The target was TnpB, the IS66 family insertion sequence element accessory protein from Spirochaetales; the binder was a 75-residue minibinder.

Target sequence: MFFDYDSYSYYVRPGFTDARKSFRTLSCIVDEEMNLDSRAKAMFIFCNKARNTLKILVWDNGYWVLTKRLEKGSFAWPSNDDEAISITKEDIKRIIQGEDIFRRLPQMARKIIY
Starting binder sequence: GEEIFRFNPDSSFSVFEIIFEMLANNPEKVRLAREFFESLRKNGGQITLEELQALFEEILANSNIEIIFEFDPSQ

Structure prediction before any mutation:
Amino acid sequence: MFFDYDSYSYYVRPGFTDARKSFRTLSCIVDEEMNLDSRAKAMFIFCNKARNTLKILVWDNGYWVLTKRLEKGSFAWPSNDDEAISITKEDIKRIIQGEDIFRRLPQMARKIIY
Amino acid sequence: GEEIFRFNPDSSFSVFEIIFEMLANNPEKVRLAREFFESLRKNGGQITLEELQALFEEILANSNIEIIFEFDPSQ
Repeated sequence: MFFDYDSYSYYVRPGFTDARKSFRTLSCIVDEEMNLDSRAKAMFIFCNKARNTLKILVWDNGYWVLTKRLEKGSFAWPSNDDEAISITKEDIKRIIQGEDIFRRLPQMARKIIY
Repeated sequence: GEEIFRFNPDSSFSVFEIIFEMLANNPEKVRLAREFFESLRKNGGQITLEELQALFEEILANSNIEIIFEFDPSQ
């Protein structure tokens, strides 16, 4: 029951986001730049320019900011011009563990390079 | 009095699921977080902000994970 709850939507913000920002700044990015509702039943995932810090913003009886920092290596992160990319709960688990879910498209067929 | 955070069972559990995923490579911290969740269920889903902060400091000690929570008392 605890681990099977799946009422949330999950979004990635392409490009980099300043990982030092507070929940107030992140919530404004969701509302004004991603054109989504920062208080919805959703989680919003961000990555810094160095790709060594991942932040997750979620509203659940308050704002939570969950941060994972890498000591070595980097997160794979999309850089297209979309405001937000909708992902699944399984996708966020794979991203958190460092998997490159964005490489599943063949290089020759990559459509996000602009 | 102290500020009291109330967990909504339908939504709060999703946050803890992500926390467990962030801890997946550390079984002892997964166990500690699970024990915390079971204790919280027995207390009717209520915790002070001080207790919540203390738990996160214990779970996250010597880790590359940070959790920050801003309580909304209108809940």

All structures and binding outcomes described here were computed by a model; none was measured.

## Design 1: F5L/F7D

Next to the parent sequence, here the starting design, the F5L/F7D variant was predicted to bind the target worse. Both residues sat in the loop before the binder's first helix, where F5 packed on target N61 and F7 on target W64. The variant's modelled placement was too uncertain to read new contacts. A likely reason is that a charged aspartate is a poor partner for the aromatic W64, though F5L may have contributed. The parent sequence stayed unchanged.

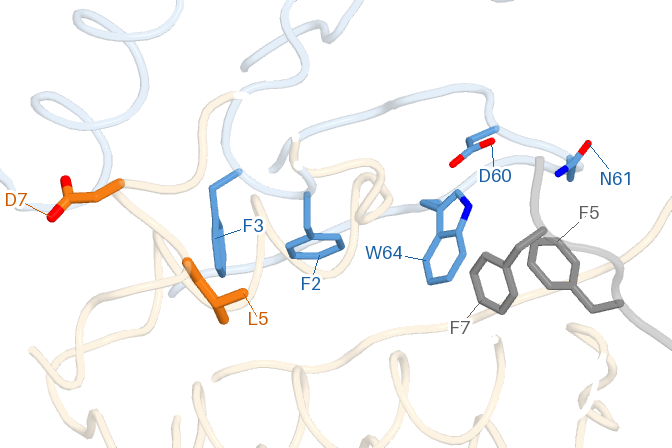
F5L/F7D laid onto the earlier design's pose, with the old side chains gray, the new ones orange, and target residues including N61 and W64 blue. Each close-up shows one of several predicted models, with close polar atoms joined by dashes; the text goes by what most predictions agree on, which may be fewer bonds.

## Design 2: S14G/N64D

The takeaway for S14G/N64D was that predicted binding held steady. In the binder's first helix, S14 had packed on target Y8, and G14 kept only a marginal contact there. In the loop before the binder's strand, N64 had bonded to target R69 through both backbone and side chain. D64 kept the backbone pairing and packed on target K68. The acidic side chain probably suited this basic stretch, offsetting what was lost. Neither mutation was carried forward.

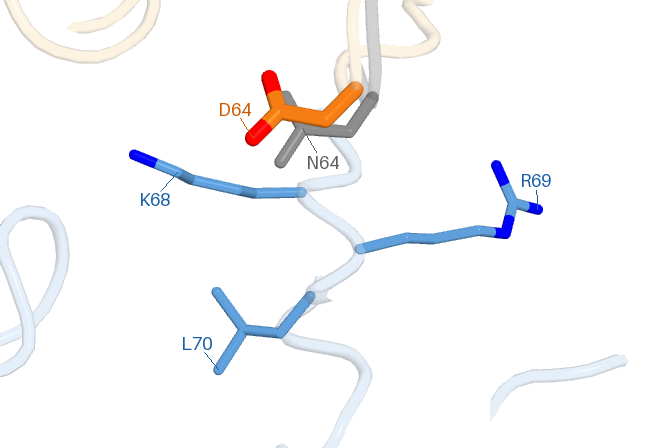
N64D, shown with target residues K68, R69 and L70.

## Design 3: I67L/D72V

The predicted affinity of the I67L/D72V variant, set against the parent sequence, came out behind. I67, in the binder's strand, had packed on target W64 and L66. D72, in the loop after it, had formed a salt bridge with target R39 and packed on target W59. The new interface could not be modelled with confidence. Valine carries no charge to pair with R39, which may explain part of the loss, but the two mutations were not separated. The parent sequence was kept.

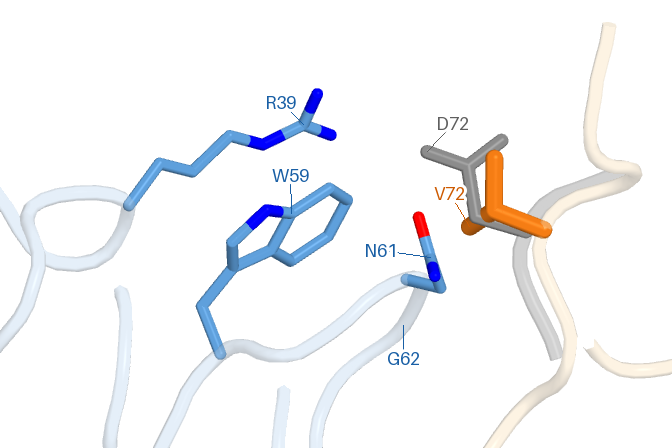
D72V, shown with target residues R39, W59, N61 and G62.

## Design 4: I18Y/F56Y

Per the model, I18Y/F56Y probably impaired recognition of the target, and by a wide margin. I18, on the binder's first helix, had packed among target M43, L66 and I92; F56, on its third helix, had packed on target W64. No reliable placement emerged for the variant. Tyrosine is bulkier and more polar than isoleucine, so it probably fitted the nonpolar site around I18 poorly. The share owed to F56Y is unknown. Neither mutation was retained.

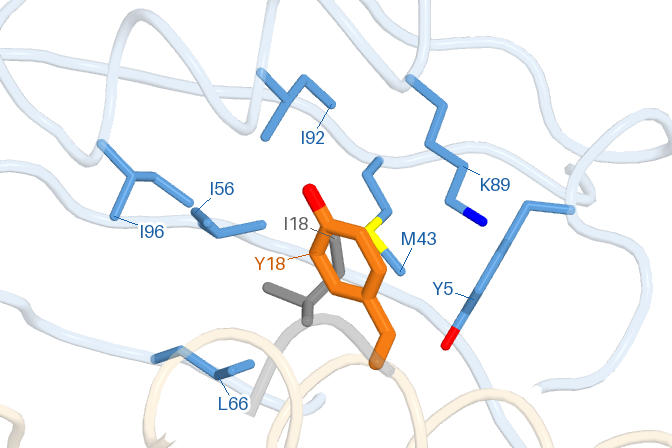
I18Y, shown with target residues including M43, L66 and I92.

## Design 5: E66L

As a result of E66L, some predicted affinity toward the target was lost. E66 lay in the binder's strand, with its backbone paired to target T67 and its side chain in a salt bridge with target R69. The variant's contacts were not resolved with confidence. Leucine cannot form that salt bridge, which is the likeliest cause of the loss. The parent sequence remained in place.

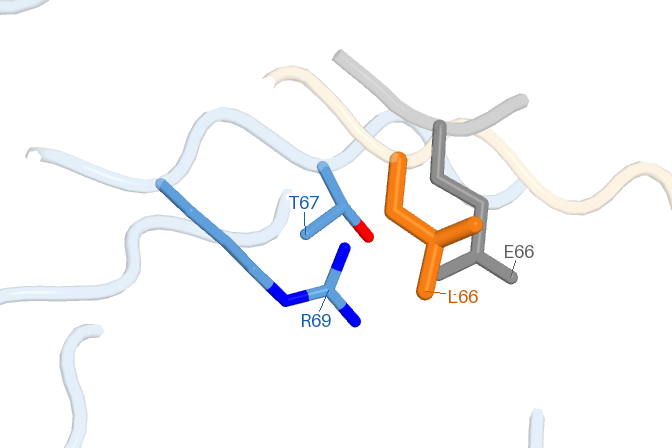
E66L laid onto the earlier design's pose, with target residues T67 and R69.

## Design 6: E17R

Introduced into the parent sequence, the E17R mutation was predicted to loosen binding to the target. E17, on the binder's first helix, had formed salt bridges with target K89 and K93 and packed on target F3. The modelled pose of the variant was too unsure to show what replaced them. Arginine would place positive charge near two lysines, so repulsion probably took the place of attraction. E17 stayed.

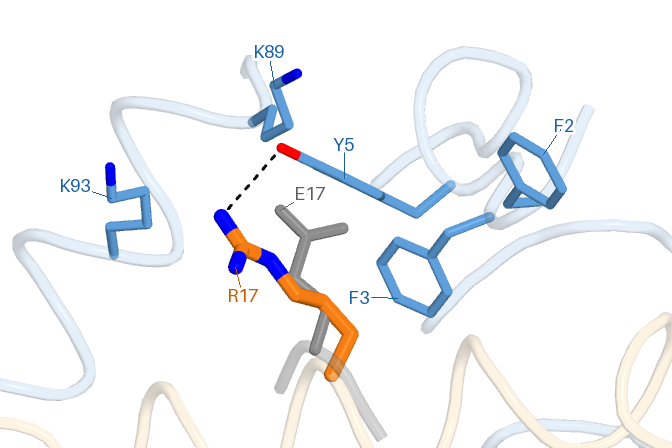
E17R, shown with target residues F2, F3, Y5, K89 and K93.

## Design 7: E21I/I67V

Next to the parent sequence, the E21I/I67V variant was predicted to bind the target about equally well. E21, on the binder's first helix, had packed on target K93 and I96 and hydrogen-bonded to target Q97. I21 kept the packing but lost the bonds to Q97. In the binder's strand, V67 still packed on target W64 and L66, as I67 had. The retained nonpolar packing probably made up for the missing polar contacts. The parent sequence was not changed.

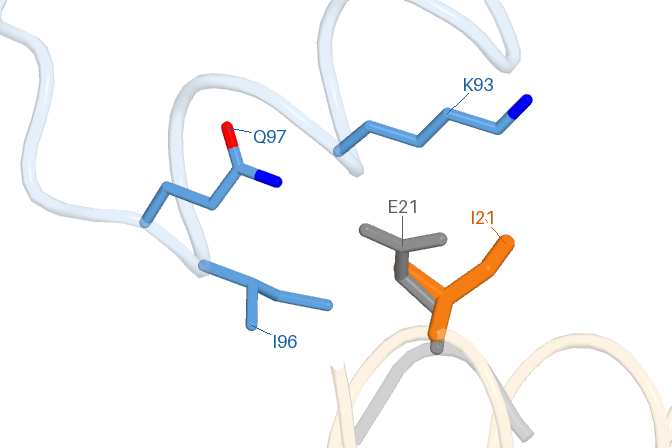
E21I, shown with target residues K93, I96 and Q97.

## Design 8: V15E/E66N

The takeaway for V15E/E66N was that predicted binding deteriorated sharply. V15, on the binder's first helix, had packed on target V58, D60 and W64, while E66, in the strand, had held its salt bridge to target R69. The variant gave no dependable view of the new contacts. V15E put a negative charge beside target D60 and nonpolar neighbours, a probable source of trouble, although E66N also removed a charge. Both mutations were dropped.

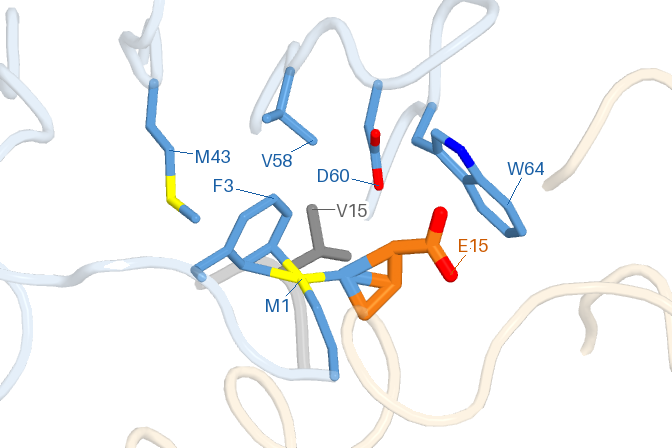
V15E, shown with target residues including V58, D60 and W64.

## Design 9: F69P

The predicted affinity of the F69P variant, set against the parent sequence, came out far behind. F69, in the binder's strand, had packed across target N61, G62, Y63 and W64. The modelled interface of the variant was not trustworthy enough to describe. Proline is a poor fit for most β-strands because it lacks a backbone N–H, so it probably disturbed the strand as well as removing the aromatic ring. F69 was kept.

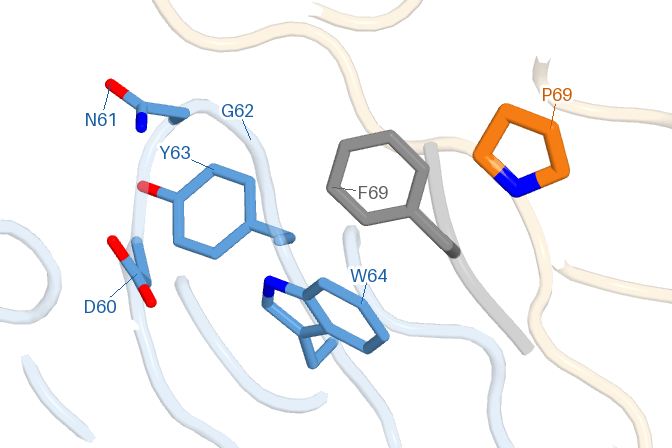
F69P laid onto the earlier design's pose, with target residues D60, N61, G62, Y63 and W64.

## Design 10: F5N/S11P

Per the model, F5N/S11P probably left recognition of the target intact. In the loop, N5 kept only a slight contact with target N61, where F5 had packed. At the start of the first helix, S11 had packed on target Y8 and hydrogen-bonded to target D60; P11 made no steady contact. The backbone bond from binder R6 to target N61 also disappeared. The contacts do not explain why so little was lost overall. The parent sequence carried on unaltered.

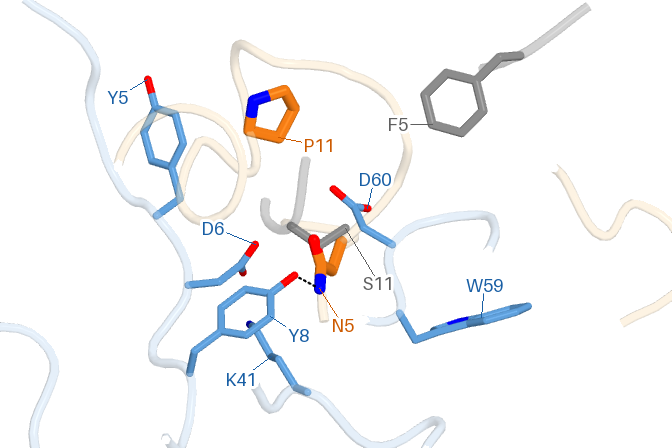
F5N/S11P, with the old binder laid onto the new pose and target residues including Y8 and D60.

## Design 11: E21K

As a result of E21K, some predicted affinity toward the target was lost. E21, on the binder's first helix, had packed on target K93 and I96 and bonded to target Q97. The variant's new contacts could not be read reliably. Lysine would bring a positive charge close to K93, so repulsion is the probable reason, especially as uncharged isoleucine had been tolerated here alongside I67V. E21 remained.

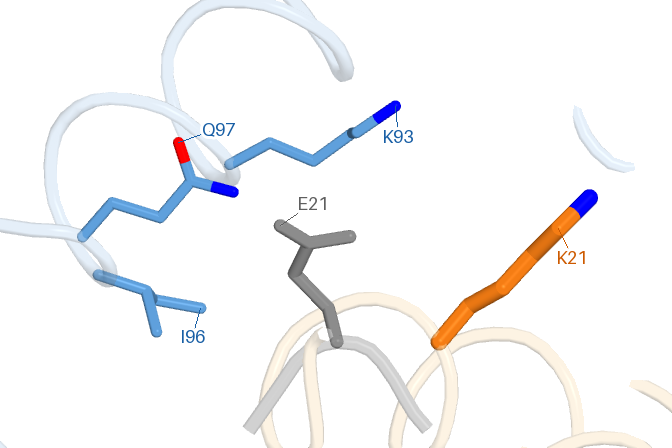
E21K, shown with target residues K93, I96 and Q97.

## Design 12: I68E

Introduced into the parent sequence, the I68E mutation was predicted to tighten binding to the target. Position 68 lay in the binder's strand, its backbone paired with target V65. That pairing was the only contact recorded here both before and after, so the contacts do not explain the gain. I68E was carried forward into the parent sequence.

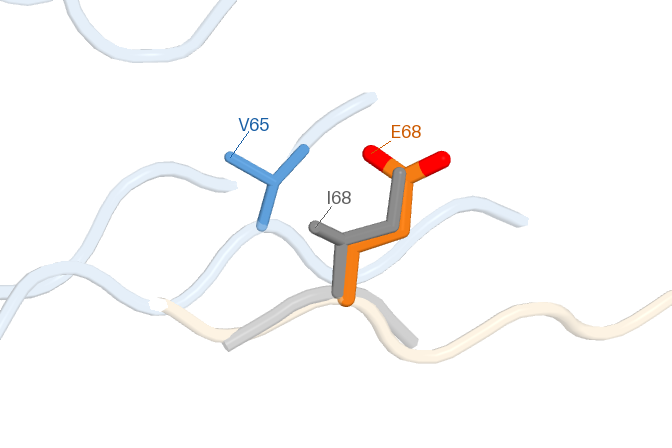
I68E, shown with target residue V65.

## Design 13: E17K/N64D

Next to the parent sequence, now carrying I68E, the E17K/N64D variant was predicted to bind the target worse. On the first helix, E17 had formed salt bridges with target K89 and K93; K17 instead sat close to K89 with the same charge. D64, in the loop, kept its backbone pairing with target R69. Charge repulsion at position 17 was the likelier cause, since N64D had been tolerated alongside S14G. Neither mutation was adopted.

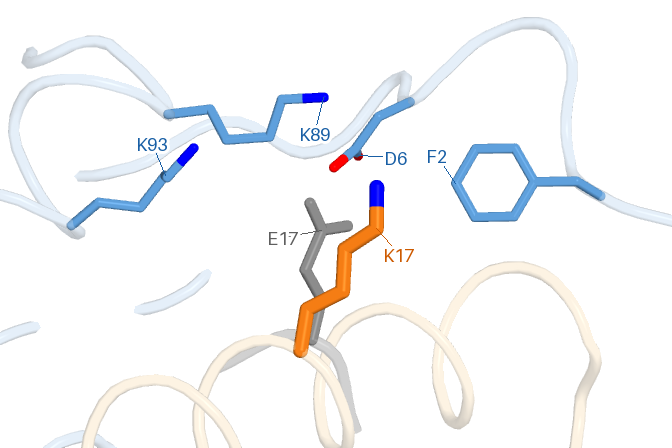
E17K, shown with target residues F2, D6, K89 and K93.

## Design 14: F5N/D10Y

The takeaway for F5N/D10Y was that predicted binding deteriorated. In this parent sequence, F5 packed on target W64 from the loop, while D10, at the start of the first helix, made only marginal contact with target D4 and K41. Neither replacement held a steady contact. Side-chain bonds from binder S12 to target D60 and from E21 to Q97 also went, as did R6's backbone bond to N61. Losing the aromatic contact with W64 may have contributed, but the mutations were not isolated. The parent sequence was retained.

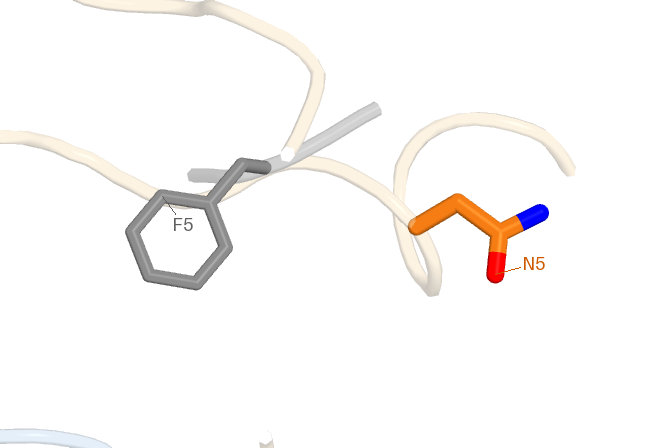
F5N, with the old binder laid onto the new pose and no target residue close enough to be drawn.

## Design 15: S12N/I67M

The predicted affinity of the S12N/I67M variant, set against the parent sequence, came out behind. On the first helix, N12 kept a hydrogen bond to target D60 but lost the backbone bond S12 had made there. In the strand, M67 still packed on target W64 and L66. Packing of binder E21 on target I96 and of M22 on L66 was lost as well. These scattered losses fit the weaker prediction but do not assign it to either mutation. The parent sequence stood.

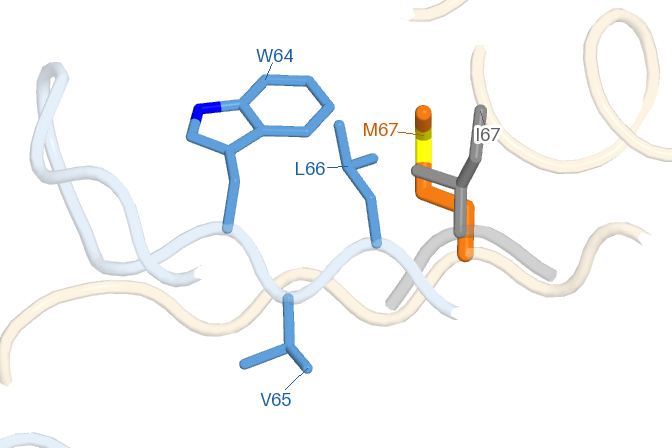
I67M, shown with target residues W64, V65 and L66.

## Design 16: I19L/E70N

Per the model, I19L/E70N probably left recognition of the target intact. On the first helix, L19 touched target L66 only lightly, where I19 had packed. In the strand, N70 kept both the packing on target F23 and the backbone pairing with target Y63 that E70 had made. Those contacts evidently did not require a charged side chain. Neither mutation was taken up.

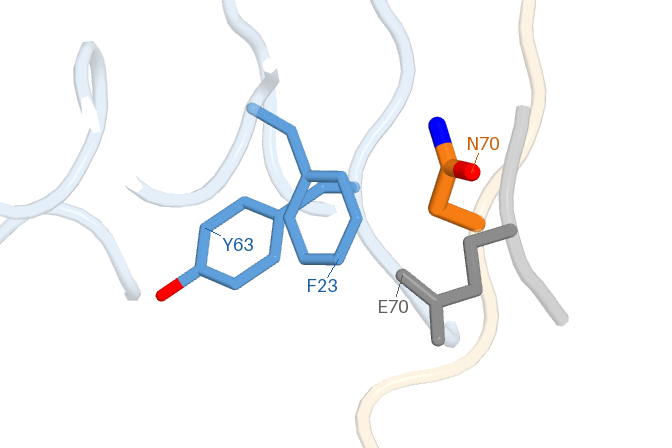
E70N, shown with target residues F23 and Y63.

## Design 17: S14P/L49Y

As a result of S14P/L49Y, a large amount of predicted affinity toward the target was gained. On the first helix, P14 packed on target Y8, as S14 had. On the third helix, L49 had made no steady contact, whereas the side chain of Y49 hydrogen-bonded to the backbone of target N61. Binder I19 also came to pack on target W64. The new polar contact from tyrosine probably helped, but the pair was never split. Both mutations joined I68E in the parent sequence.

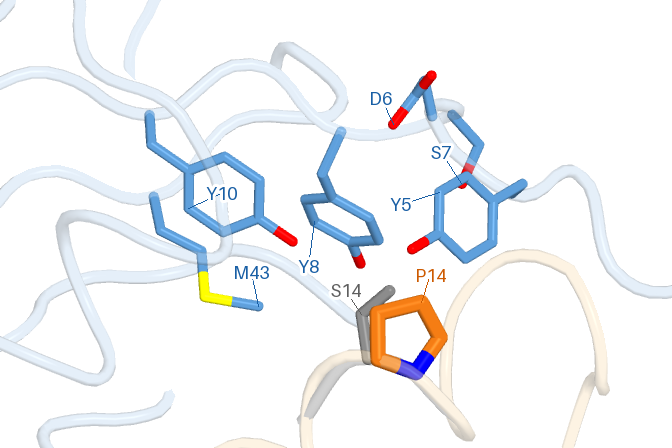
S14P, shown with target residues including Y8, Y10 and M43.

## Design 18: R6P/F69V

Introduced into the parent sequence, the R6P/F69V mutations were predicted to tighten binding to the target. In the loop, P6 kept the backbone bond to target N61 and added packing on it. In the strand, V69 still packed on target W64. Elsewhere, binder L52 gained packing on W64 and E17 on K89, while I19 lost its contact with W64. The added packing probably helped, though credit cannot be divided between the two. Both mutations were carried forward.

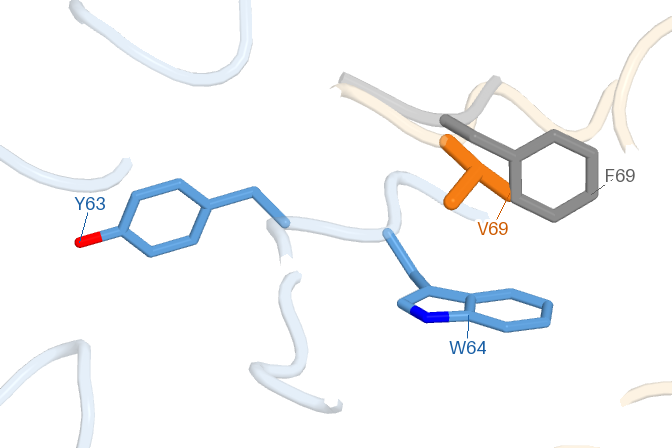
F69V, shown with target residues Y63 and W64.

## Design 19: I65H/E68Y

Next to the parent sequence, the I65H/E68Y variant was predicted to bind the target far worse. Both positions lay in the binder's strand. I65 had packed on target K68, but H65 found no steady contact. The backbone of Y68 paired with target T67 instead of V65, and its side chain packed on T67. The whole pose shifted, costing contacts from binder F5, P6 and S11 to target N61 and Y8. That displacement probably explains much of the drop, but not which mutation caused it. The parent sequence was left as it stood.

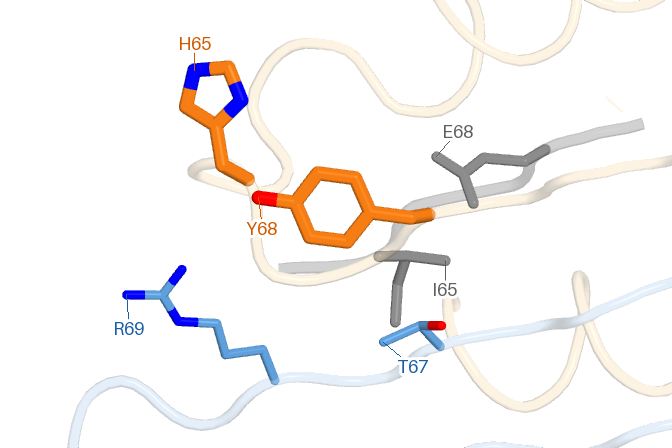
I65H/E68Y, with the old binder laid onto the new pose and target residues T67 and R69.

## The final design

The best design was the parent sequence from Design 18, carrying R6P, S14P, L49Y, I68E and F69V. It was predicted to bind far better than the starting design.

Final binder sequence: GEEIFPFNPDSSFPVFEIIFEMLANNPEKVRLAREFFESLRKNGGQITYEELQALFEEILANSNIEIEVEFDPSQ

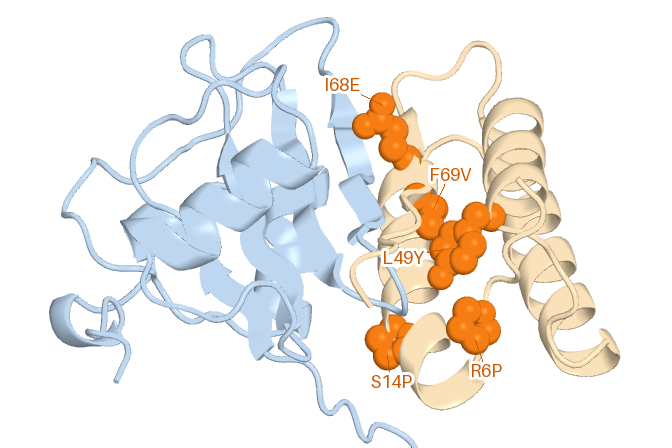
The whole final complex, with the target pale blue, the binder pale orange, and the side chains that differ from the start shown as orange spheres.

## What this target favors in a binder

The predictions favored a binder whose first helix set nonpolar residues against the target and acids against its lysines. V15 and I18 packed around target V58, W64, M43, L66 and I92, and the variants with glutamate or tyrosine there fell far behind, though each also carried a second mutation. Position 17 called for an acid facing K89 and K93: arginine alone lost ground, and so did lysine in a pair. At position 21, glutamate or isoleucine was acceptable, but lysine was not.

The binder's strand needed its backbone pairing with the target kept in place. Position 66 favored glutamate. Position 67 suited isoleucine or valine; leucine and methionine appeared only in weaker pairs, so their own effects remain open. Position 68 favored glutamate over isoleucine, for reasons the contacts do not show. At position 69, valine was part of an improvement, whereas proline was strongly disfavored.

Around target N61 and W64, the predictions favored proline at position 6 and tyrosine at position 49, both seen only in combinations. It also seems prudent to keep F7 near W64 and D72 opposite R39, since the pairs that removed them did worse. Above all, the predictions advise against positive charge near K89 and K93, and against changes that shift the strand.